Q: What are the target and the starting design, and how do they fit together?

A: The target is the response regulator rcp1 from Siphonobacter, or possibly one domain of it, and the binder is a nanobody. Every structure and outcome here comes from prediction, and nothing is measured.

Q: The target sequence is: MHTFPLVLIVDDDEDDQEFLKIVAEQSAFPGQLLFAQDGRQALELLASQQPDLVISDVNMPRMNGLELLAHLKTSTQWQQIPFILLTTNGSQEASERAYAQGVTQFLSKPSSQTELAQLWKQLTHAYC

The starting nanobody is: QVQLVESGGGVVQPGRSLRLSCAASGSSFRLLAMGWYRQAPGKQRELVASILSEIDLTNYADSVKGRFTISRDNSKNTMYLQMNSLKPEDTAVYYCYAIYADEDDPDFPGFDEYWGQGTQVTVSS

The two are predicted to dock like this:
């Protein structure tokens, strides 16, 4: 029986989720991926699962990535989980706010599969 | 803009109960979470209990599980902490805490944190 890293991906775009599955397979990632389409669904998964890393978009319906971060900060079980936000609008002001609110990393969302693969390797190396 | 007012603290004997209240006012934004922190003399502030607004999920520190219950009355915009079987180790200033969505700029969403003034709970024989 093996313990594998568990990564929660919060992204409302099913195409992005499929690309990440391909990237994880190509990198021979030994762990498992969980997928949620918004912050509310992510919280429901967190209630029954213990991921080692959360990677979330900022903009999503119902509950956005910063609202999801706020919930994790107020839970004794979840406040230690590395939380990565991916943004399409990475101004200095937005970055400073995100770090002040406790994000682990606030990064530009990749615009290609090559960039996604590089980001995936970076994040799983650092936090898994 | 948001104000949190705690009440219900006091001095009690071990094994007794207290109920803390926290009334919230002054916000038009969506509540994300509320909770109670406490700070004993010489210690850092710690999260005791919280309730997540969107999915009504409660969380407790291990030291209070089974003895404390957090609840919320949305009609009164008030959160409660029922503290049963109190121990001297529960002696602390208890702070109400709330997080609201900050939706002023949809391109830069965030949240705002608010703290109450604190209410003293003392458990002594």
């Amino acid at each position: 029986m093996h313990t594998f890293p568990l990564v929660l991906i919060v992204d409302d775009d099913e195409d992005d989720q499929e690309f990440l599955k391909i990237v994880a397979e190509q990198s021979a990632f030994p762990g498992q991926l969980l997928f949620a389409q918004d912050g509310r669904q992510a919280l429901e998964l967190l209630a029954s699962q213990q991921p080692d890393l959360v990677i979330s978009d900022v903009n999503m319906p119902r509950m956005n990535g910063l609202e999801l971060l706020a919930h994790l900060k107020t839970s004794t079980q979840w406040q230690q989980i590395p939380f990565i936000l991916l943004t399409t609008n990475g101004s200095q002001e937005a970055s400073e706010r995100a770090y002040a609110q406790g994000v682990t990393q606030f990064l530009s969302k990749p615009s290609s599969q090559t960039e996604l693969a590089q980001l995936w390797k970076q994040l799983t190396h650092a936090y898994c | 803009q948001v104000q949190l007012v705690e009440s219900g603290g006091g001095v009690v004997q071990p094994g007794r109960s207290l109920r803390l209240s926290c009334a919230a006012s002054g916000s038009s934004f969506r509540l994300l979470a509320m909770g109670w922190y406490r700070q004993a003399p010489g210690k850092q502030r710690e999260l005791v209990a919280s309730i997540l607004s969107e999915i009504d999920l409660t969380n407790y520190a291990d030291s209070v599980k089974g003895r404390f219950t957090i609840s919320r009355d949305n009609s009164k915009n008030t959160m409660y902490l029922q503290m049963n079987s109190l121990k001297p180790e529960d002696t602390a200033v208890y702070y109400c805490y709330a997080i609201y969505a900050d939706e002023d700029d949809p391109d830069f969403p965030g949240f705002d944190e608010y703290w109450g003034q604190g209410t003293q709970v003392t458990v002594s024989s």

Numbering straight along each chain, with no antibody scheme, which residues meet?

A: The site centres on the target helix running from Leu66 to Thr74 and the loop after it. Binder Ala33, Leu47, Ser50, Tyr97 and Ile99 surround target Thr74, while Leu52 and Leu57 of CDR2 rest against target Trp78. In CDR3, Phe111 lies on target Leu69, Ala70 and Gln101. Binder Arg30, Glu54, Asp102 and Glu113 form salt bridges with target Glu67, Arg40, Arg97 and Lys73, respectively. This is the first incumbent, meaning the best design so far, on which each new design is built and against which it is judged.

Q: What happens on mutating binder arginine 30 to isoleucine and phenylalanine 111 to tryptophan?

A: Predicted affinity decreases sharply, and the incumbent stays. No reliable bound structure emerges, so the new contacts are unknown. Isoleucine cannot replace the salt bridge to target Glu67, and tryptophan may be too bulky beside target Leu69 and Ala70. Either mutation could be responsible.

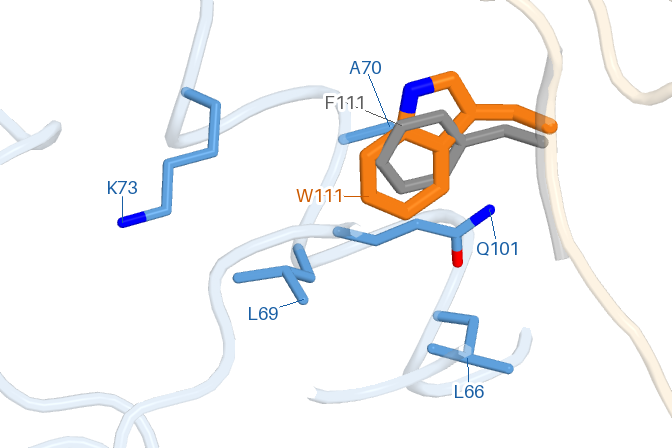
Phenylalanine 111 to tryptophan near target Leu69, Ala70 and Gln101, with the old side chain gray, the new one orange and target residues blue. In every panel, a dashed line is a polar contact in that particular model; some don't hold up in repeat predictions, and the text doesn't count them.

Q: How about leucine 32 to tyrosine with proline 109 to tyrosine?

A: That design comes out far behind in the prediction and cannot be placed on the target with confidence. In the incumbent, Leu32 lies against target Glu67 and His71, and Pro109 against target Asn64 and Leu66. Large rings may crowd these spots, and losing proline may loosen CDR3.

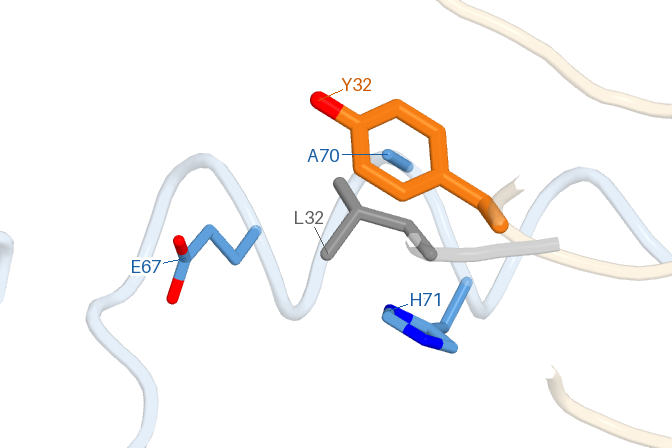
Leucine 32 to tyrosine, with target Glu67, Ala70 and His71.

Q: And glutamate 54 to tyrosine with proline 109 to leucine?

A: The pair is strongly disfavored by the calculation, again without a trustworthy complex. Binder Glu54 gives up the charge that pairs with target Arg40. Leucine keeps binder position 109 nonpolar but lacks proline's backbone constraint, which might matter, though the two effects cannot be separated.

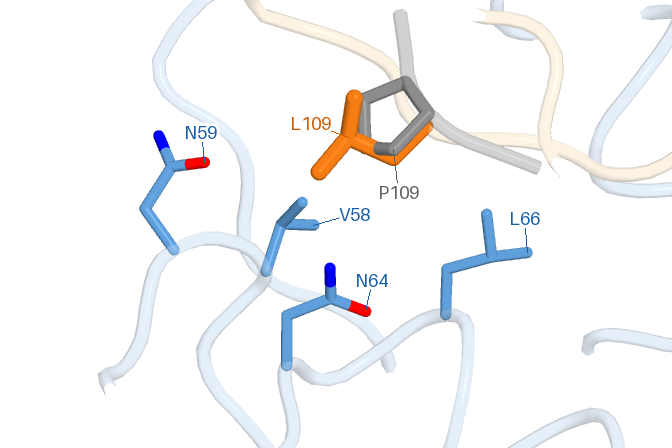
Proline 109 to leucine, with target Val58, Asn64 and Leu66.

Q: What do serine 53 to valine and aspartate 107 to glutamate do?

A: Predicted affinity increases, and both mutations enter the new incumbent. The old residues only graze target His71 and Asn89, respectively, and neither replacement makes a lasting contact. Binder Leu52 does gain packing against target Thr74. Valine may help position its neighbour, but the direct contacts do not explain the gain.

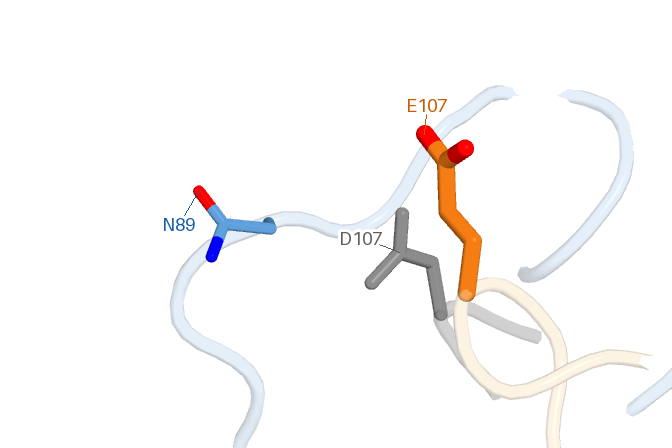
Aspartate 107 to glutamate, with target Asn89.

Q: What about binder asparagine 59 to phenylalanine?

A: The predicted effect is negative, so asparagine stays. The ring reaches target Ser75, Gln77 and Trp78, but the hydrogen bond to Ser75 disappears. Binder Ser50 and Leu52 also lose their packing against target Thr74, and binder Phe111 its contact with target Lys73. A bulky nonpolar group seems a poor match for this polar loop.

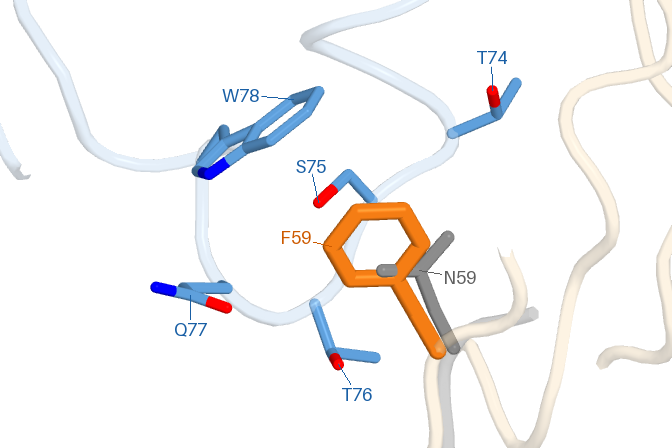
Asparagine 59 to phenylalanine, with target Ser75, Gln77 and Trp78.

Q: How does glycine 110 to alanine with phenylalanine 111 to tyrosine fare?

A: It is predicted to be very harmful, and its binding geometry is unresolved. The incumbent's Gly110 brushes target Leu66, Arg97 and Gln101, while its Phe111 nestles against target Leu66, Ala70, Lys73 and Gln101. An added methyl could strain the loop, or an added hydroxyl could upset the ring's fit.

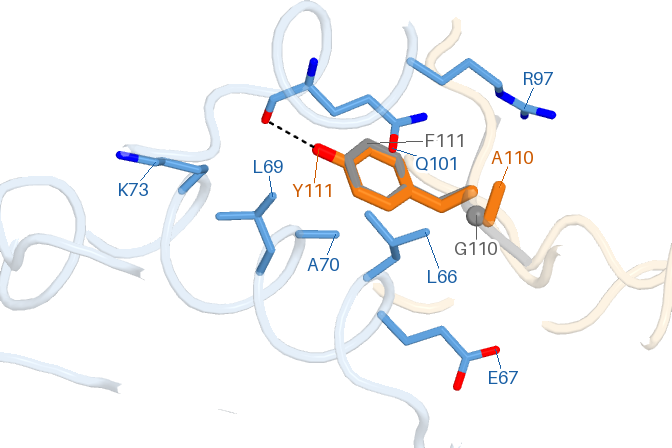
Glycine 110 to alanine and phenylalanine 111 to tyrosine, with target Leu66, Ala70, Arg97 and Gln101.

Q: And phenylalanine 111 to tyrosine alone?

A: Predicted affinity again decreases steeply, with no dependable placement. The hydroxyl is therefore enough to cause a large loss without any change at binder Gly110. Plausibly, the nonpolar patch around target Leu66 and Ala70 accommodates a plain ring better than a longer one with a polar tip.

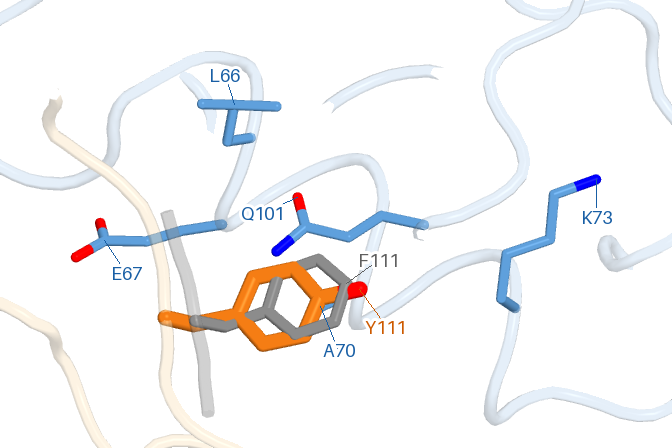
Phenylalanine 111 to tyrosine, with target Leu66, Ala70, Lys73 and Gln101.

Q: What follows from methionine 34 to leucine and glutamate 103 to aspartate?

A: This design comes out ahead in the prediction and becomes the incumbent. Binder Leu34 lightly touches target Thr74, where methionine has no consistent contact, and binder Asn59 gains packing against target Thr76. Binder Asp103 still sits near the like charge of target Glu67. The shorter acid might ease that repulsion, but neither mutation can be credited alone.

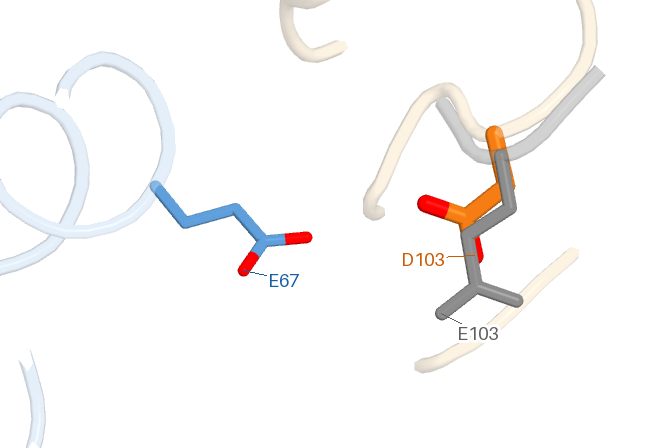
Glutamate 103 to aspartate, with target Glu67.

Q: What about arginine 30 to glutamine with glutamate 54 to proline?

A: The calculation disfavors them, and they are dropped. The salt bridge from binder Arg30 to target Glu67 goes, as does the backbone hydrogen bond from binder Glu54 to target Arg40. Binder Ile55 also leaves target Leu43. New backbone hydrogen bonds from binder Leu32 and Val53 to target His71 apparently do not compensate.

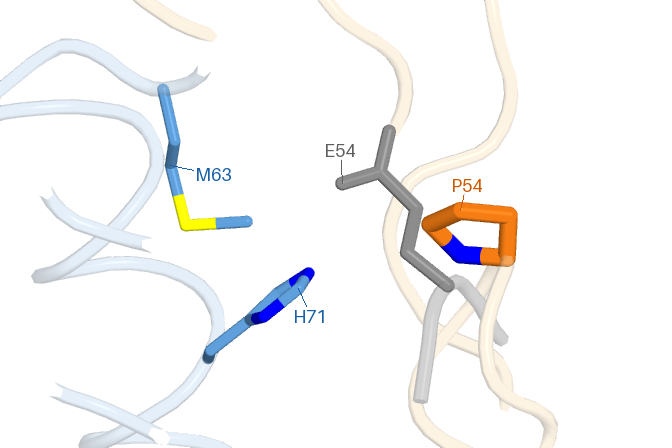
Glutamate 54 to proline, with target Met63 and His71.

Q: What does binder tyrosine 97 to lysine change?

A: Predicted affinity decreases. Tyrosine leans on target Thr74, which lysine hardly reaches. Target Lys73 also loses its packing with binder Phe111 and its salt bridge with binder Glu113. A likely reading is that a flexible, positive side chain is a poor substitute for a flat ring, especially near another lysine.

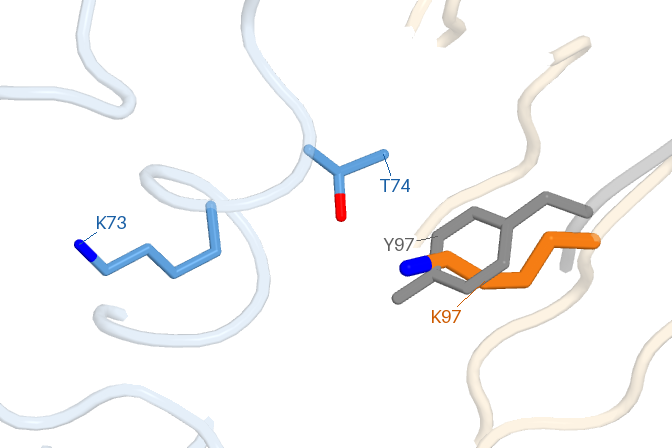
Tyrosine 97 to lysine, with target Lys73 and Thr74.

Q: And isoleucine 99 to alanine?

A: The predicted effect is positive, and this is the new incumbent. Isoleucine touches target Ala70, whereas alanine makes no persistent contact. Elsewhere, binder Asn59 gains a hydrogen bond to target Gln77, and binder Ala101 and Pro109 settle against target Glu67 and Val58. The close approach of binder Asp103 to target Glu67 also disappears. Removing bulk may let CDR3 seat more comfortably on the helix.

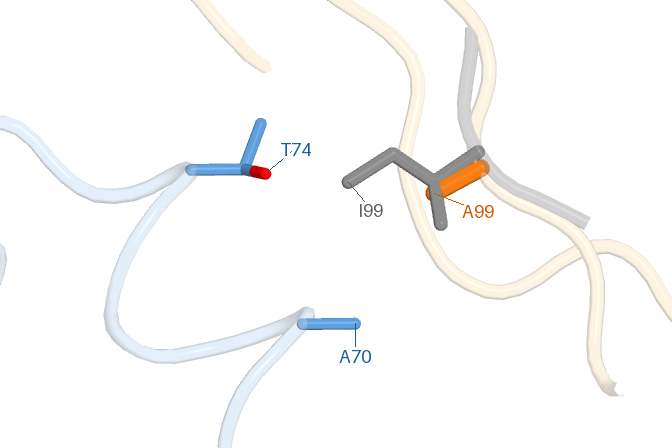
Isoleucine 99 to alanine, with target Ala70 and Thr74.

Q: How about binder asparagine 59 to serine with glutamate 107 to tyrosine?

A: The pair is predicted to be harmless but brings no clear gain, so the incumbent stands. Serine trades hydrogen bonds with target Ser75 and Gln77 for bonds with target Thr76. Binder position 107 keeps its backbone hydrogen bond to target Asn89, which may be why its side chain can vary.

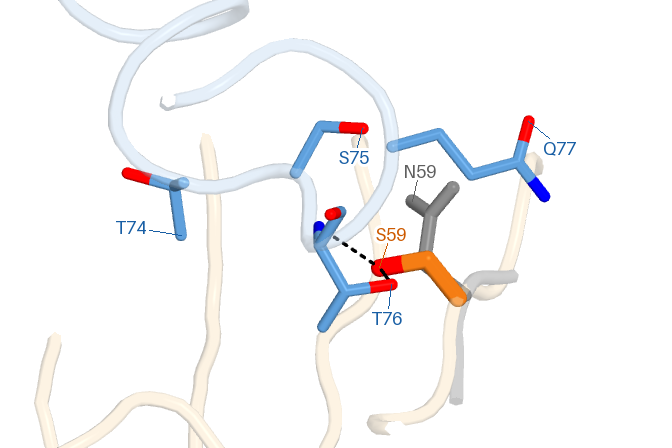
Asparagine 59 to serine, with target Ser75, Thr76 and Gln77.

Q: What happens with phenylalanine 29 to leucine and leucine 52 to proline?

A: The design falls far behind in the prediction. Binder Leu52 fits among target His71, Thr74 and Trp78, but proline only skims His71 and may also distort CDR2. Binder position 29 has no regular target contact before or after, though it could affect the shape of CDR1.

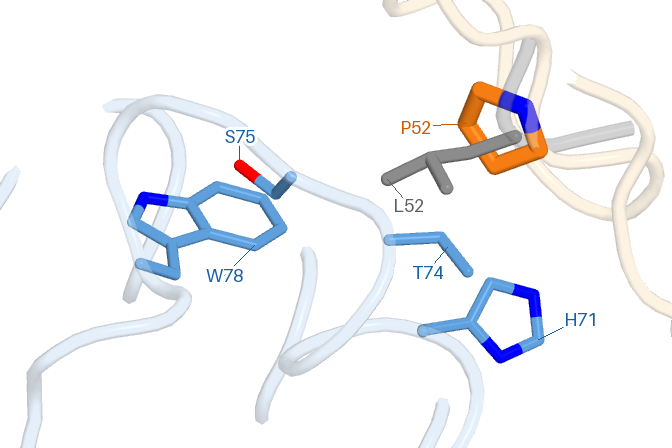
Leucine 52 to proline, with target His71, Thr74 and Trp78.

Q: And arginine 30 to tyrosine with leucine 32 to serine?

A: The predicted effect is strongly negative, with no credible bound arrangement. Tyrosine lacks the charge that pairs with target Glu67, and serine offers little of leucine's surface for covering target Glu67 and His71. Together they probably weaken the hold of CDR1 on the helix.

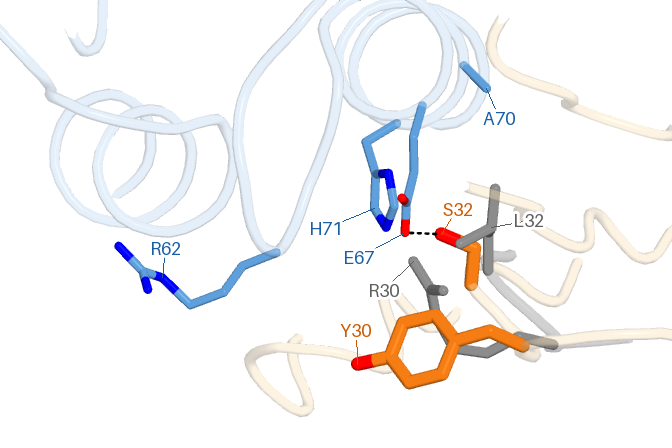
Arginine 30 to tyrosine and leucine 32 to serine, with target Glu67 and His71.

Q: What about leucine 52 to tyrosine with proline 109 to leucine?

A: Predicted affinity decreases greatly, and the complex is too uncertain to read. Tyrosine may not fit between target His71, Thr74 and Trp78, while replacing proline may disturb the loop that meets target Val58. Every design replacing binder Pro109 fares badly, but always with a second mutation.

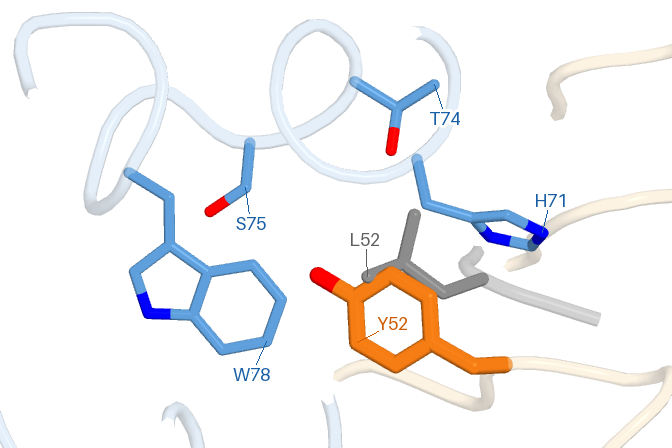
Leucine 52 to tyrosine, with target His71, Thr74 and Trp78.

Q: What do phenylalanine 111 to tyrosine and glutamate 113 to glycine do together?

A: They are heavily disfavored by the calculation. Here tyrosine stays on target Leu69 and Ala70 and even adds a hydrogen bond to the backbone of target Gln101, but it loses target Leu66. Glycine gives up a faint contact with Gln101, and binder Asp103 moves near target Glu67 again. These shifts only partly explain so large a loss.

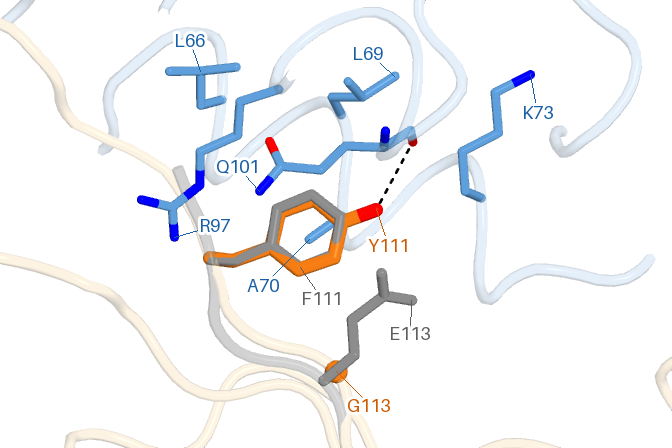
Phenylalanine 111 to tyrosine and glutamate 113 to glycine, with target Leu66, Leu69, Ala70 and Gln101.

Q: How does binder asparagine 59 to glutamine with phenylalanine 111 to serine fare?

A: It is predicted to be highly harmful. Glutamine keeps the hydrogen bond to target Ser75 but not the one to Gln77. Serine loses target Leu66 and Leu69 and scarcely meets Ala70 and Gln101. The missing ring is the likelier cause, though this design does not isolate it.

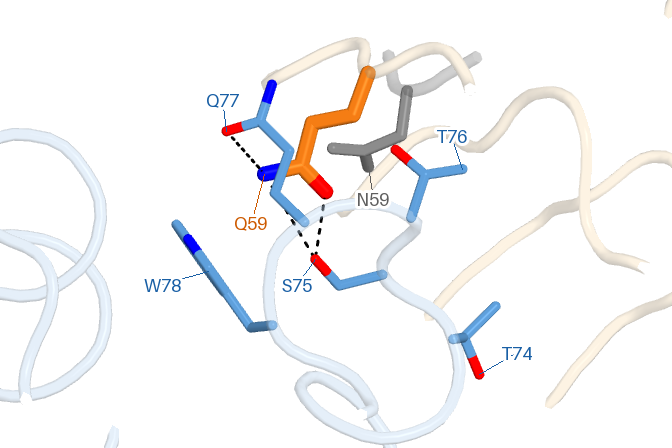
Asparagine 59 to glutamine, with target Ser75, Thr76 and Gln77.

Q: And binder tyrosine 97 to tryptophan?

A: It comes out far behind in the prediction. Tryptophan touches target Lys73 as well as Thr74, and binder Tyr37 gains a hydrogen bond to the Lys73 backbone. However, binder Ala33, Leu47 and Leu57 lose their packing against target Thr74, Thr76 and Trp78, respectively. The larger ring appears to pry the neighbouring surfaces apart.

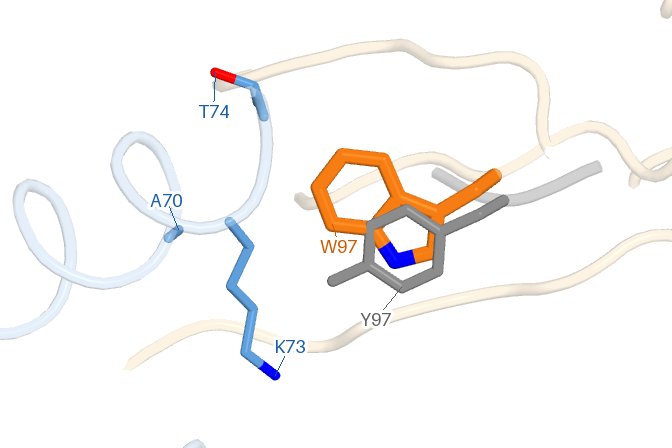
Tyrosine 97 to tryptophan, with target Ala70, Lys73 and Thr74.

Q: Which design is best overall?

A: The one combining methionine 34 to leucine, serine 53 to valine, isoleucine 99 to alanine, glutamate 103 to aspartate and aspartate 107 to glutamate. It comes out far ahead of the start in the prediction, with a confidently modelled interface.

Its sequence is: QVQLVESGGGVVQPGRSLRLSCAASGSSFRLLALGWYRQAPGKQRELVASILVEIDLTNYADSVKGRFTISRDNSKNTMYLQMNSLKPEDTAVYYCYAAYADDDDPEFPGFDEYWGQGTQVTVSS

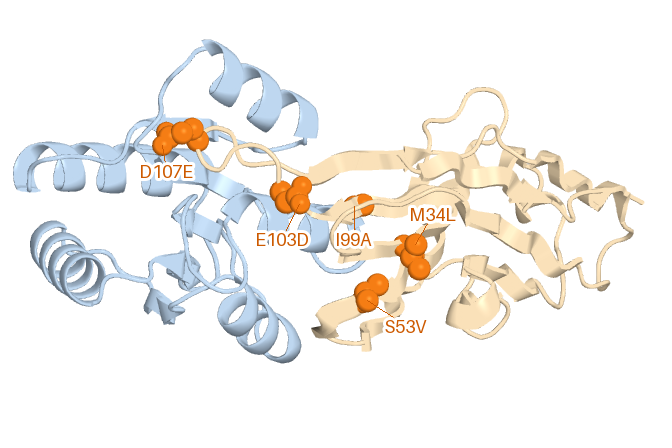
The whole final complex, with the target pale blue, the binder pale orange and side chains that differ from the start as orange spheres.

Q: So what does this target want from a binder?

A: The predictions favor closely fitted packing along the target helix and the loop beyond it. That means binder Phe111 on target Leu66, Leu69 and Ala70, binder leucines at 32, 52 and 57 against target His71 and Trp78, and binder Ala33, Leu47, Ser50 and Tyr97 around target Thr74. They also favor a compact hydrogen-bonding side chain at binder position 59, and alanine over isoleucine at 99. The best design pairs binder Arg30 with target Glu67, and binder Asp102 and Asp112 with target Arg97.

In the binder, the predictions disfavor tyrosine at 111, phenylalanine at 59, and lysine or tryptophan at 97. Replacing Arg30, Leu32, Leu52, Glu54 or Pro109 also looks risky, though that evidence comes only from paired mutations. Overall, they favor modest changes that seem to help the existing interface settle over larger side chains that gain one contact at the expense of others.